# Side-chain changes in a minibinder against a DUF4920 protein

The target is a DUF4920 domain-containing protein from Flavobacteriaceae.

Target sequence: MKYLVLTLGLLALATTSCAKKQDQQATEEVATTPTKEYETFGQDLDAQLPVLSKEEMWSKFDHLKEGDTLQVAFTSTIKEVCQKKGCWMQVDLDQDKSSFVRFKDYGFFAPMNAAGHEVVMQGKAFVSVVSIDELKHYAKDAGKSEAEIAAITEPKVTYAFEADGIAIAK

Starting binder sequence: GLTPAERELLELIRRVKERGTEEDKEELRRAVYRSSLTPLDLLRAVRRIFEEAGYPYEKFVEFLKGFNPNDFEDSIDALIEVVSR

In silico complex, binder last:
């Protein structure tokens, strides 16, 4: 019986059996028995990799330095999908931040109607930073006013994710 | 020098400029997606590639005016447009 595999070290009540599903499995059963149907794209997700919340993922991104990468899985809500072919998407993070997501090797895409759905993603997180000086240079070349250029006081950070696979709730 | 990804993009950009087929344009688009560049990384890469190719800076300014950091497809379209002329 599949449910009895986790009864090792069981079982206070039982009656005996030892074998109940009650030990700490109730939480894990909820975690491993999804209440929604998912459609998967790309590589199958690794069931042994912990799935971070979007807030936990934000904490990881917030501490990640340019040049470093993090292999991770996290869950979030899709904000926007590319309307030409689903080649990229934006997903929510904490603090009104978003992650820019692309799919490994251009090998799979998100459905163009996936905005608003929950997603679980597995892949590589990294950050890309454009300095204040570089942003001002681009603004000047694009013809922005001196006031607009002077208003550029912070670098632009992209919280990038290259997904090996995703699972989108229907 | 250019990174390997930037060198691949340069070769494809030259092909679009020289031949201009729809297949060449699509191959350039695919290579941009495979490069793992964010939109702003693409902007930096295009600047470096155009310098290596010897294009006048005004060609980069044309790209910059069509660049949309909030829509990666628009930015790739701007690249293809500028290179095709």
């Amino acid at each position: 019986m599949k449910y009895l595999v986790l009864t090792l070290g069981l079982l206070a009540l039982a009656t005996t059996s030892c074998a109940k599903k009650q030990d700490q499995q109730a939480t894990e059963e909820v975690a491993t028995t999804p209440t929604k149907e998912y459609e998967t794209f790309g590589q199958d997700l690794d069931a042994q990799l912990p799935v971070l919340s979007k807030e936990e993922m934000w904490s990881k991104f917030d501490h990640l330095k340019e040049g470093d990468t993090l292999q991770v899985a996290f869950t979030s809500t899709i904000k926007e999908v590319c309307q030409k072919k689903g080649c990229w998407m934006q997903v929510d993070l904490d603090q009104d931040k978003s992650s820019f997501v692309r799919f490994k090797d251009y090998g799979f895409f998100a459905p163009m109607n996936a905005a608003g759905h929950e997603v679980v993603m597995q892949g590589k997180a990294f950050v890309s930073v454009v300095s204040i000086d570089e942003l001002k240079h681009y603004a000047k070349d694009a013809g922005k006013s001196e006031a607009e250029i002077a208003a550029i006081t912070e670098p632009k950070v992209t919280y990038a994710f290259e997904a090996d696979g995703i699972a989108i709730a229907k | 020098g250019l990174t390997p990804a930037e060198r691949e993009l340069l070769e494809l950009i030259r092909r679009v400029k020289e031949r201009g087929t729809e297949e060449d344009k699509e191959e350039l688009r695919r290579a941009v997606y495979r490069s793992s560049l964010t939109p702003l990384d693409l902007l930096r890469a295009v600047r470096r590639i155009f310098e290596e190719a010897g294009y006048p800076y005004e060609k980069f300014v044309e790209f910059l005016k069509g660049f949309n950091p909030n829509d990666f497809e628009d930015s790739i379209d701007a690249l293809i447009e500028v290179v095709s002329r």

Every structure and outcome here is a computed view of the interface, and none has been measured at the bench.

## L42F and L43K

The first design makes two changes in helix 3 of the starting binder, L42F and L43K, and predicted binding is greatly reduced. Binder L43 originally rests against target Y138, while L42 has no lasting contact with the target. With both replaced, the binder can no longer be placed with confidence.

A charge in place of a hydrophobic contact could be responsible, as could a phenylalanine crowding the binder's own fold, but the two cannot be separated here. The starting binder remains the template, the sequence on which the next change is made.

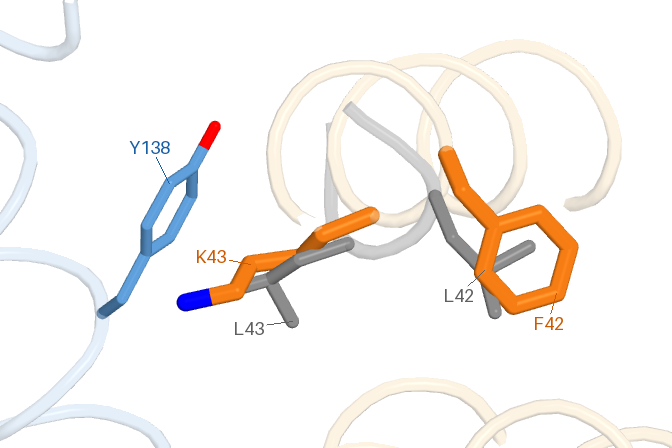
L42F and L43K are shown with target Y138, with old side chains in gray, new ones in orange and the target in blue. Each close-up shows one of several predicted models, with close polar atoms joined by dashes; the text follows the consensus of the predictions, so the two can differ.

## L43Y

Changing L43 to tyrosine improves predicted binding. The new side chain still lies against target Y138, and it adds hydrogen bonds to the backbone of that residue and to target D141. Tyrosine probably suits this spot because its ring preserves the nonpolar contact while its hydroxyl reaches polar groups that leucine cannot use.

Nearby, binder L40, R47 and F60 gain packing against target Y138, H137 and D141, respectively. Binder R30 and R34 lose their contacts with target Y106 and D105, and binder R44 loses a salt bridge to target E66. L43Y goes into the template.

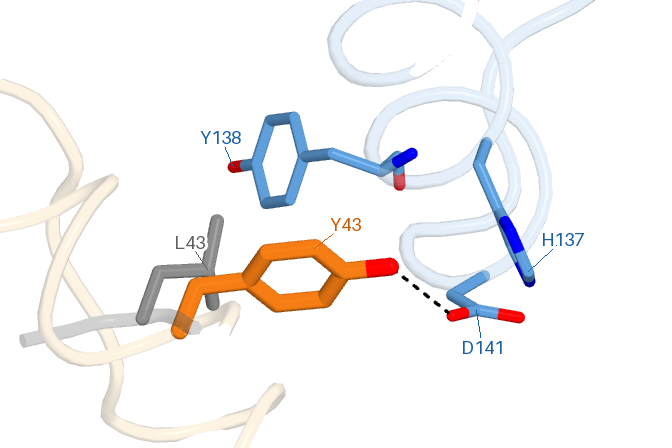
L43Y is shown with target H137, Y138 and D141.

## Y33N and E73K

With Y33N in helix 2 and E73K in helix 5, the design is predicted to bind worse. In the template, binder Y33 lies against target R102 and Y106, and its backbone hydrogen-bonds to R102. Binder E73 touches target K84, C87 and Y106 and hydrogen-bonds to that tyrosine.

Neither replacement holds on to the target, and the binder docks differently. Losing an aromatic ring and putting a positive charge near target K84 are both plausible costs, though this design cannot apportion them. Neither change is kept.

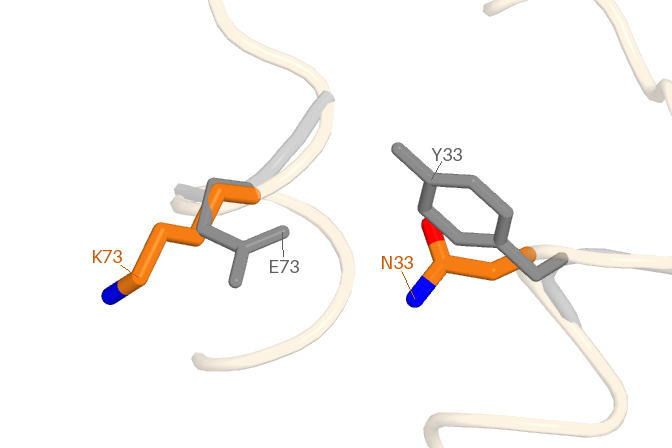
Y33N and E73K are shown with the old binder laid onto the new pose.

## F67A and D74E

Pairing F67A, in a loop, with D74E, in helix 5, leaves predicted binding essentially unchanged. Alanine gives up the contact that binder F67 makes with target Y138, and glutamate fails to keep the salt bridge from binder D74 to target K84.

The binder shifts, bringing its R30 and R34 against target Y106 in place of its R29, which ends up near the like charge of target K84. Some packing by binder Y33 and L40 also goes. The new contacts may offset the losses, but they do not clearly explain the even result. The template stays as it is.

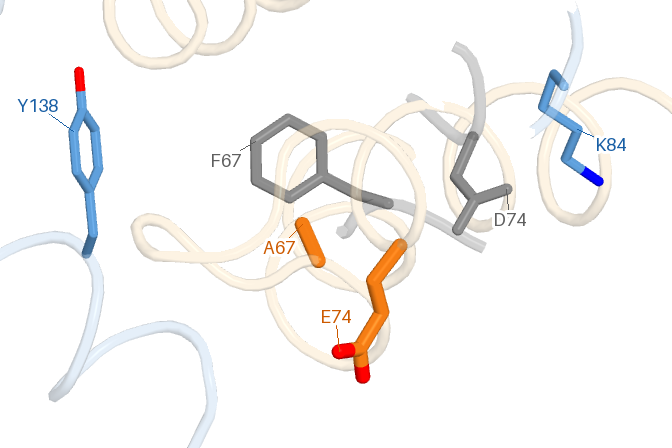
F67A and D74E are shown with target K84 and Y138.

## E51R

E51R, in helix 3, comes out level with the template in the prediction. Neither side chain makes a persistent contact with the target, which probably explains why even a charge reversal is tolerated. Binder R30 picks up a contact with target Y106 to no evident benefit, and the change is not retained.

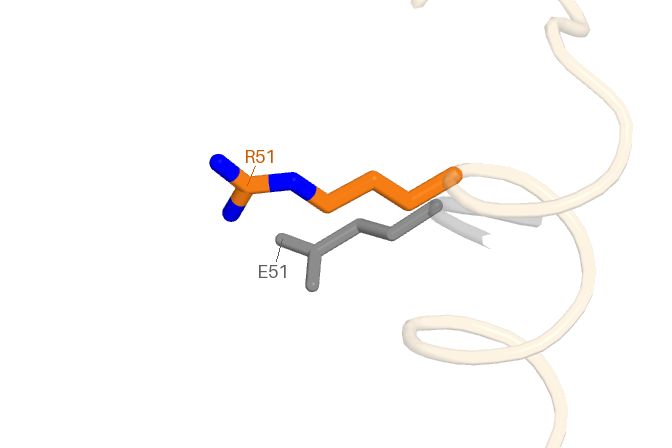
E51R is shown, with no target residue close enough to draw.

## Y33T

The Y33T design is less likely to bind, by the model. Threonine keeps none of the tyrosine's contacts with target R102 and Y106, and the binder takes up another pose. A short, β-branched side chain presumably cannot cover the same surface as the ring, and it is also less at home in a helix. The template keeps Y33.

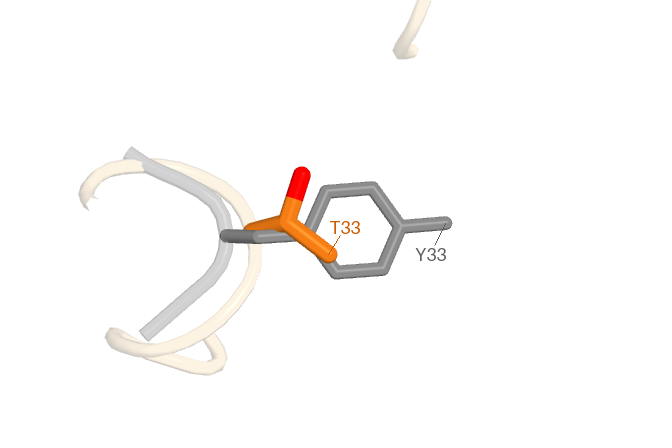
Y33T is shown with the old binder superimposed on the new pose.

## L64R

L64R, in helix 4, is expected to hurt binding badly. The template's leucine sits against target D141, and with arginine there the prediction finds no convincing arrangement of the complex.

An arginine beside an aspartate looks attractive, but a salt bridge needs room and the right geometry. The likely reading is that this position is too closely packed for a long, charged side chain. L64 stays.

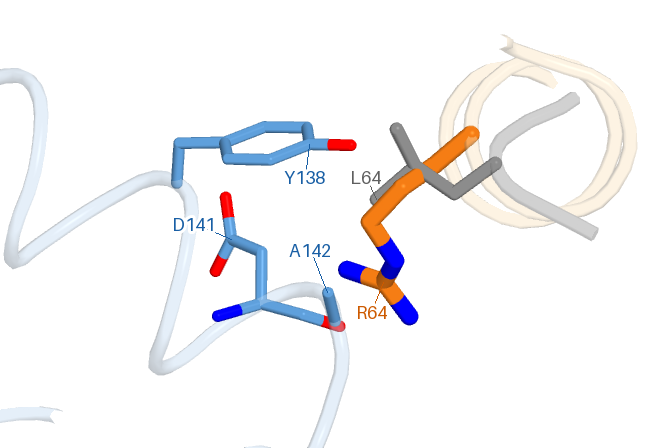
L64R is shown with target Y138, D141 and A142.

## Y33N

On its own, Y33N reduces predicted binding. The contacts with target R102 and Y106 again disappear and the binder settles differently, so this change is enough to do harm without E73K. Asparagine can form hydrogen bonds, which suggests that what it lacks is the reach and flat surface of tyrosine. It is not carried forward.

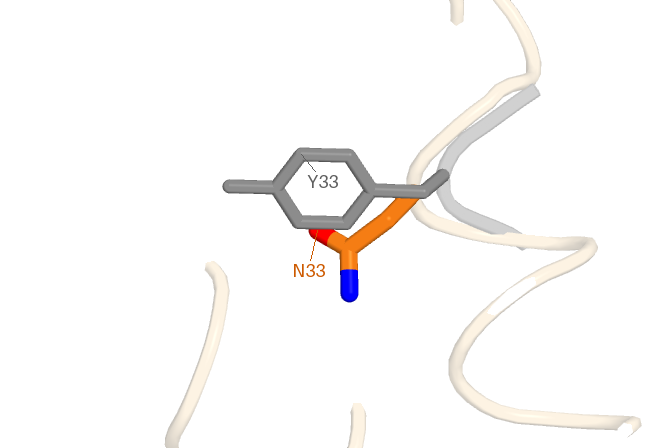
Y33N is shown with the old binder overlaid on the new pose.

## L40F

The design with L40F, in helix 3, comes out ahead in the prediction. Leucine touches target V130, Y138 and K156, whereas phenylalanine keeps V130 and Y138 and trades K156 for E134. The larger ring appears to fill the space between the target's strand and helix more fully.

Binder D41 loses its hydrogen bond to target S128, and binder Y43 loses the one to the backbone of target Y138. The packing seems to outweigh these losses, and L40F joins L43Y in the template.

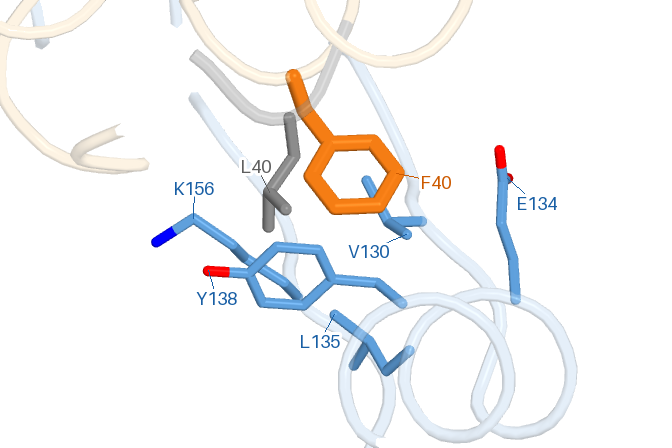
L40F is shown among target V130, E134, L135, Y138 and K156.

## V61L

V61L, in helix 4, makes no real difference to predicted binding. Valine only grazes target D141, and the longer leucine makes fuller contact. Binder F40 and Y57 also gain packing against target L135 and D141, respectively, but binder Y43 and F60 lose their hold on D141. This looks like an even exchange around one target residue, and the template keeps valine.

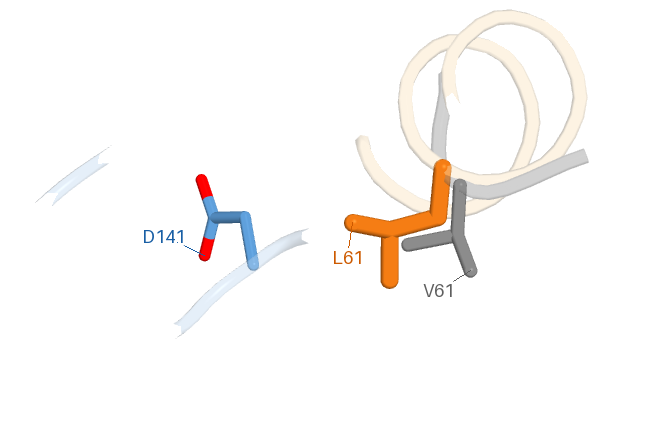
V61L is shown beside target D141.

## E26R

With E26R in helix 2, the design is predicted to bind about as well as the template. The salt bridge from binder E26 to target K85 is lost, but binder R29 also ceases to sit near that lysine's like charge. The effects may cancel, or the bridge may simply be worth little. The change is left out.

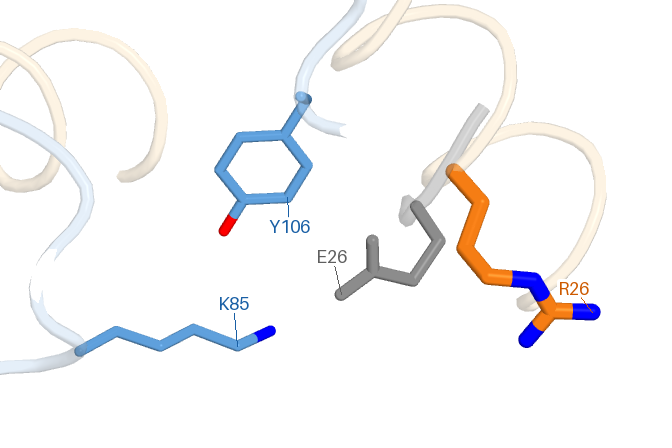
E26R is shown with target K85 and Y106.

## Y33G

Y33G falls far behind in the prediction. The packing against target Y106 and the backbone hydrogen bond to target R102 both vanish, and the pose changes. Glycine removes the side chain altogether and tends to loosen a helix, which may be why it fares worse than asparagine or threonine did on the earlier template. Y33 is retained.

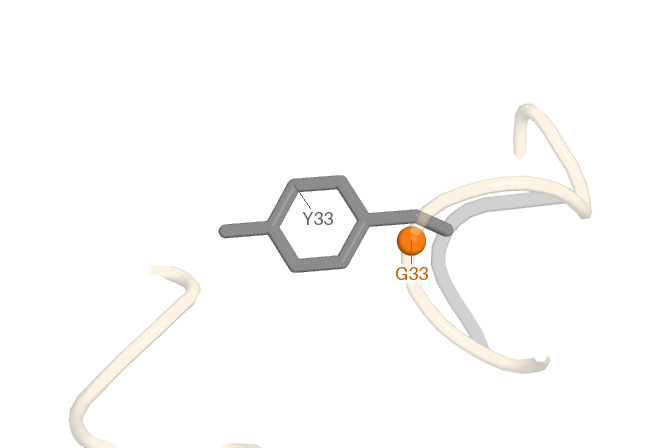
Y33G is shown with the old binder laid onto the new pose.

## R30K and E73K

Combining R30K in helix 2 with E73K in helix 5 makes the design much less likely to bind, by the model. Both original residues touch target Y106, and binder E73 also hydrogen-bonds to it and lies against target K84 and C87. No reliable pose emerges for the variant.

The charge reversal is chemically the harsher change, but E73K has not been tried alone, so its share is uncertain. Both changes are dropped.

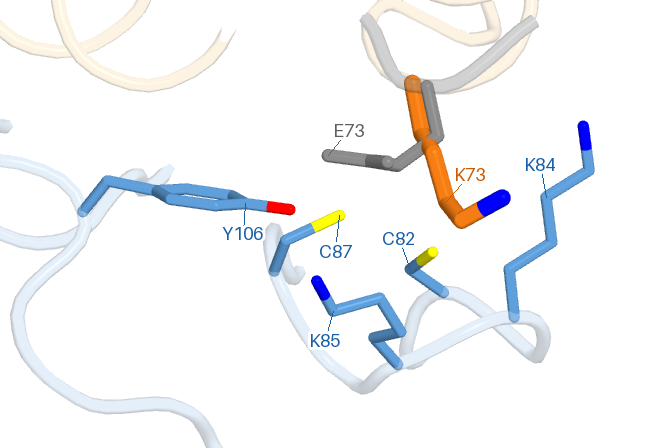
E73K is shown with target C82, K84, K85, C87 and Y106, with the variant laid onto the earlier design's pose.

## Y33I and F67W

Predicted binding drops steeply when Y33I is paired with the loop change F67W. In the template, binder Y33 engages target R102 and Y106, and binder F67 leans on target Y138. The variant's placement is too uncertain to read new contacts from.

The result agrees with the other replacements of Y33, although the bulky tryptophan could add a cost of its own. The template is unaltered.

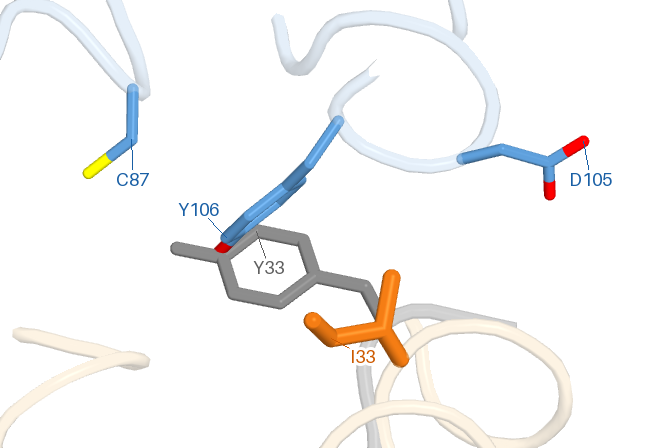
Y33I is shown with target C87, D105 and Y106.

## L37R and R47K

L37R, in the loop before helix 3, and R47K, within that helix, are together expected to help binding. Arginine at 37 keeps the leucine's contact with target F126, though the backbone hydrogen bond to target R102 is lost. At 47, a hydrogen bond to target H137 gives way to a salt bridge with target D141. Binder R29 also no longer sits close to target K85.

The new charge pair and the eased repulsion could account for the gain, but neither change can be credited alone. Both enter the template.

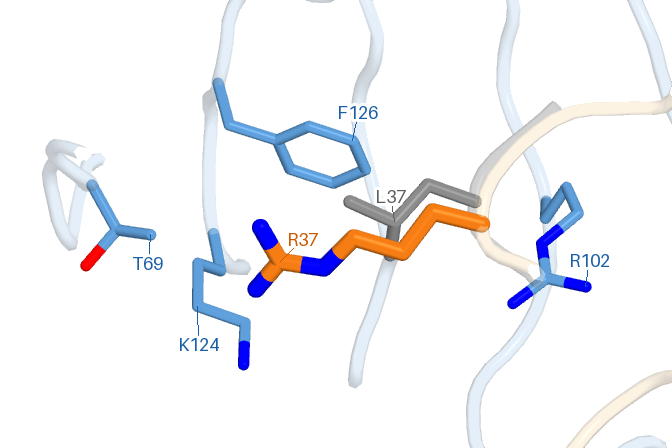
L37R is shown with target T69, R102, K124 and F126.

## The design with L37R, L40F, L43Y and R47K

The best design overall carries these four changes. It is predicted to bind far better than the starting binder, and its interface is modelled with confidence.

Final binder sequence: GLTPAERELLELIRRVKERGTEEDKEELRRAVYRSSRTPFDLYRAVKRIFEEAGYPYEKFVEFLKGFNPNDFEDSIDALIEVVSR

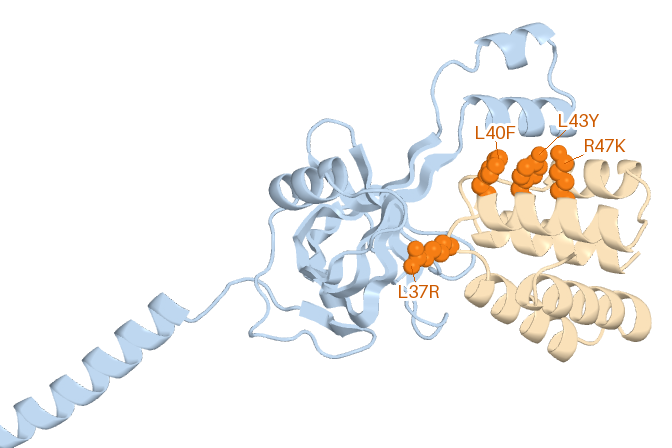
The whole final complex is shown with the target in pale blue, the binder in pale orange and the side chains changed by L37R, L40F, L43Y and R47K as orange spheres.

## What this target wants from a binder

The predictions favor aromatic packing around the target helix that carries Y138 and D141. On the binder, that means phenylalanine at 40, reaching target V130, E134, L135 and Y138, and tyrosine at 43, lying against Y138 while hydrogen-bonding to D141. Leucine suits position 64. Lysine at 47, paired with target D141, is favored in combination with arginine at 37 against target F126.

Around target R102 and Y106, the predictions favor keeping binder Y33, since every design that replaces it falls behind, although no other aromatic is tried there. Glutamate at 73 is also worth keeping, on the weaker evidence of paired changes.

The changes to avoid are a small or non-aromatic residue at 33, arginine at 64, and the combinations that put lysine at 43 or 73. The changes tried at 26, 51 and 61, and F67A with D74E, offer no predicted gain.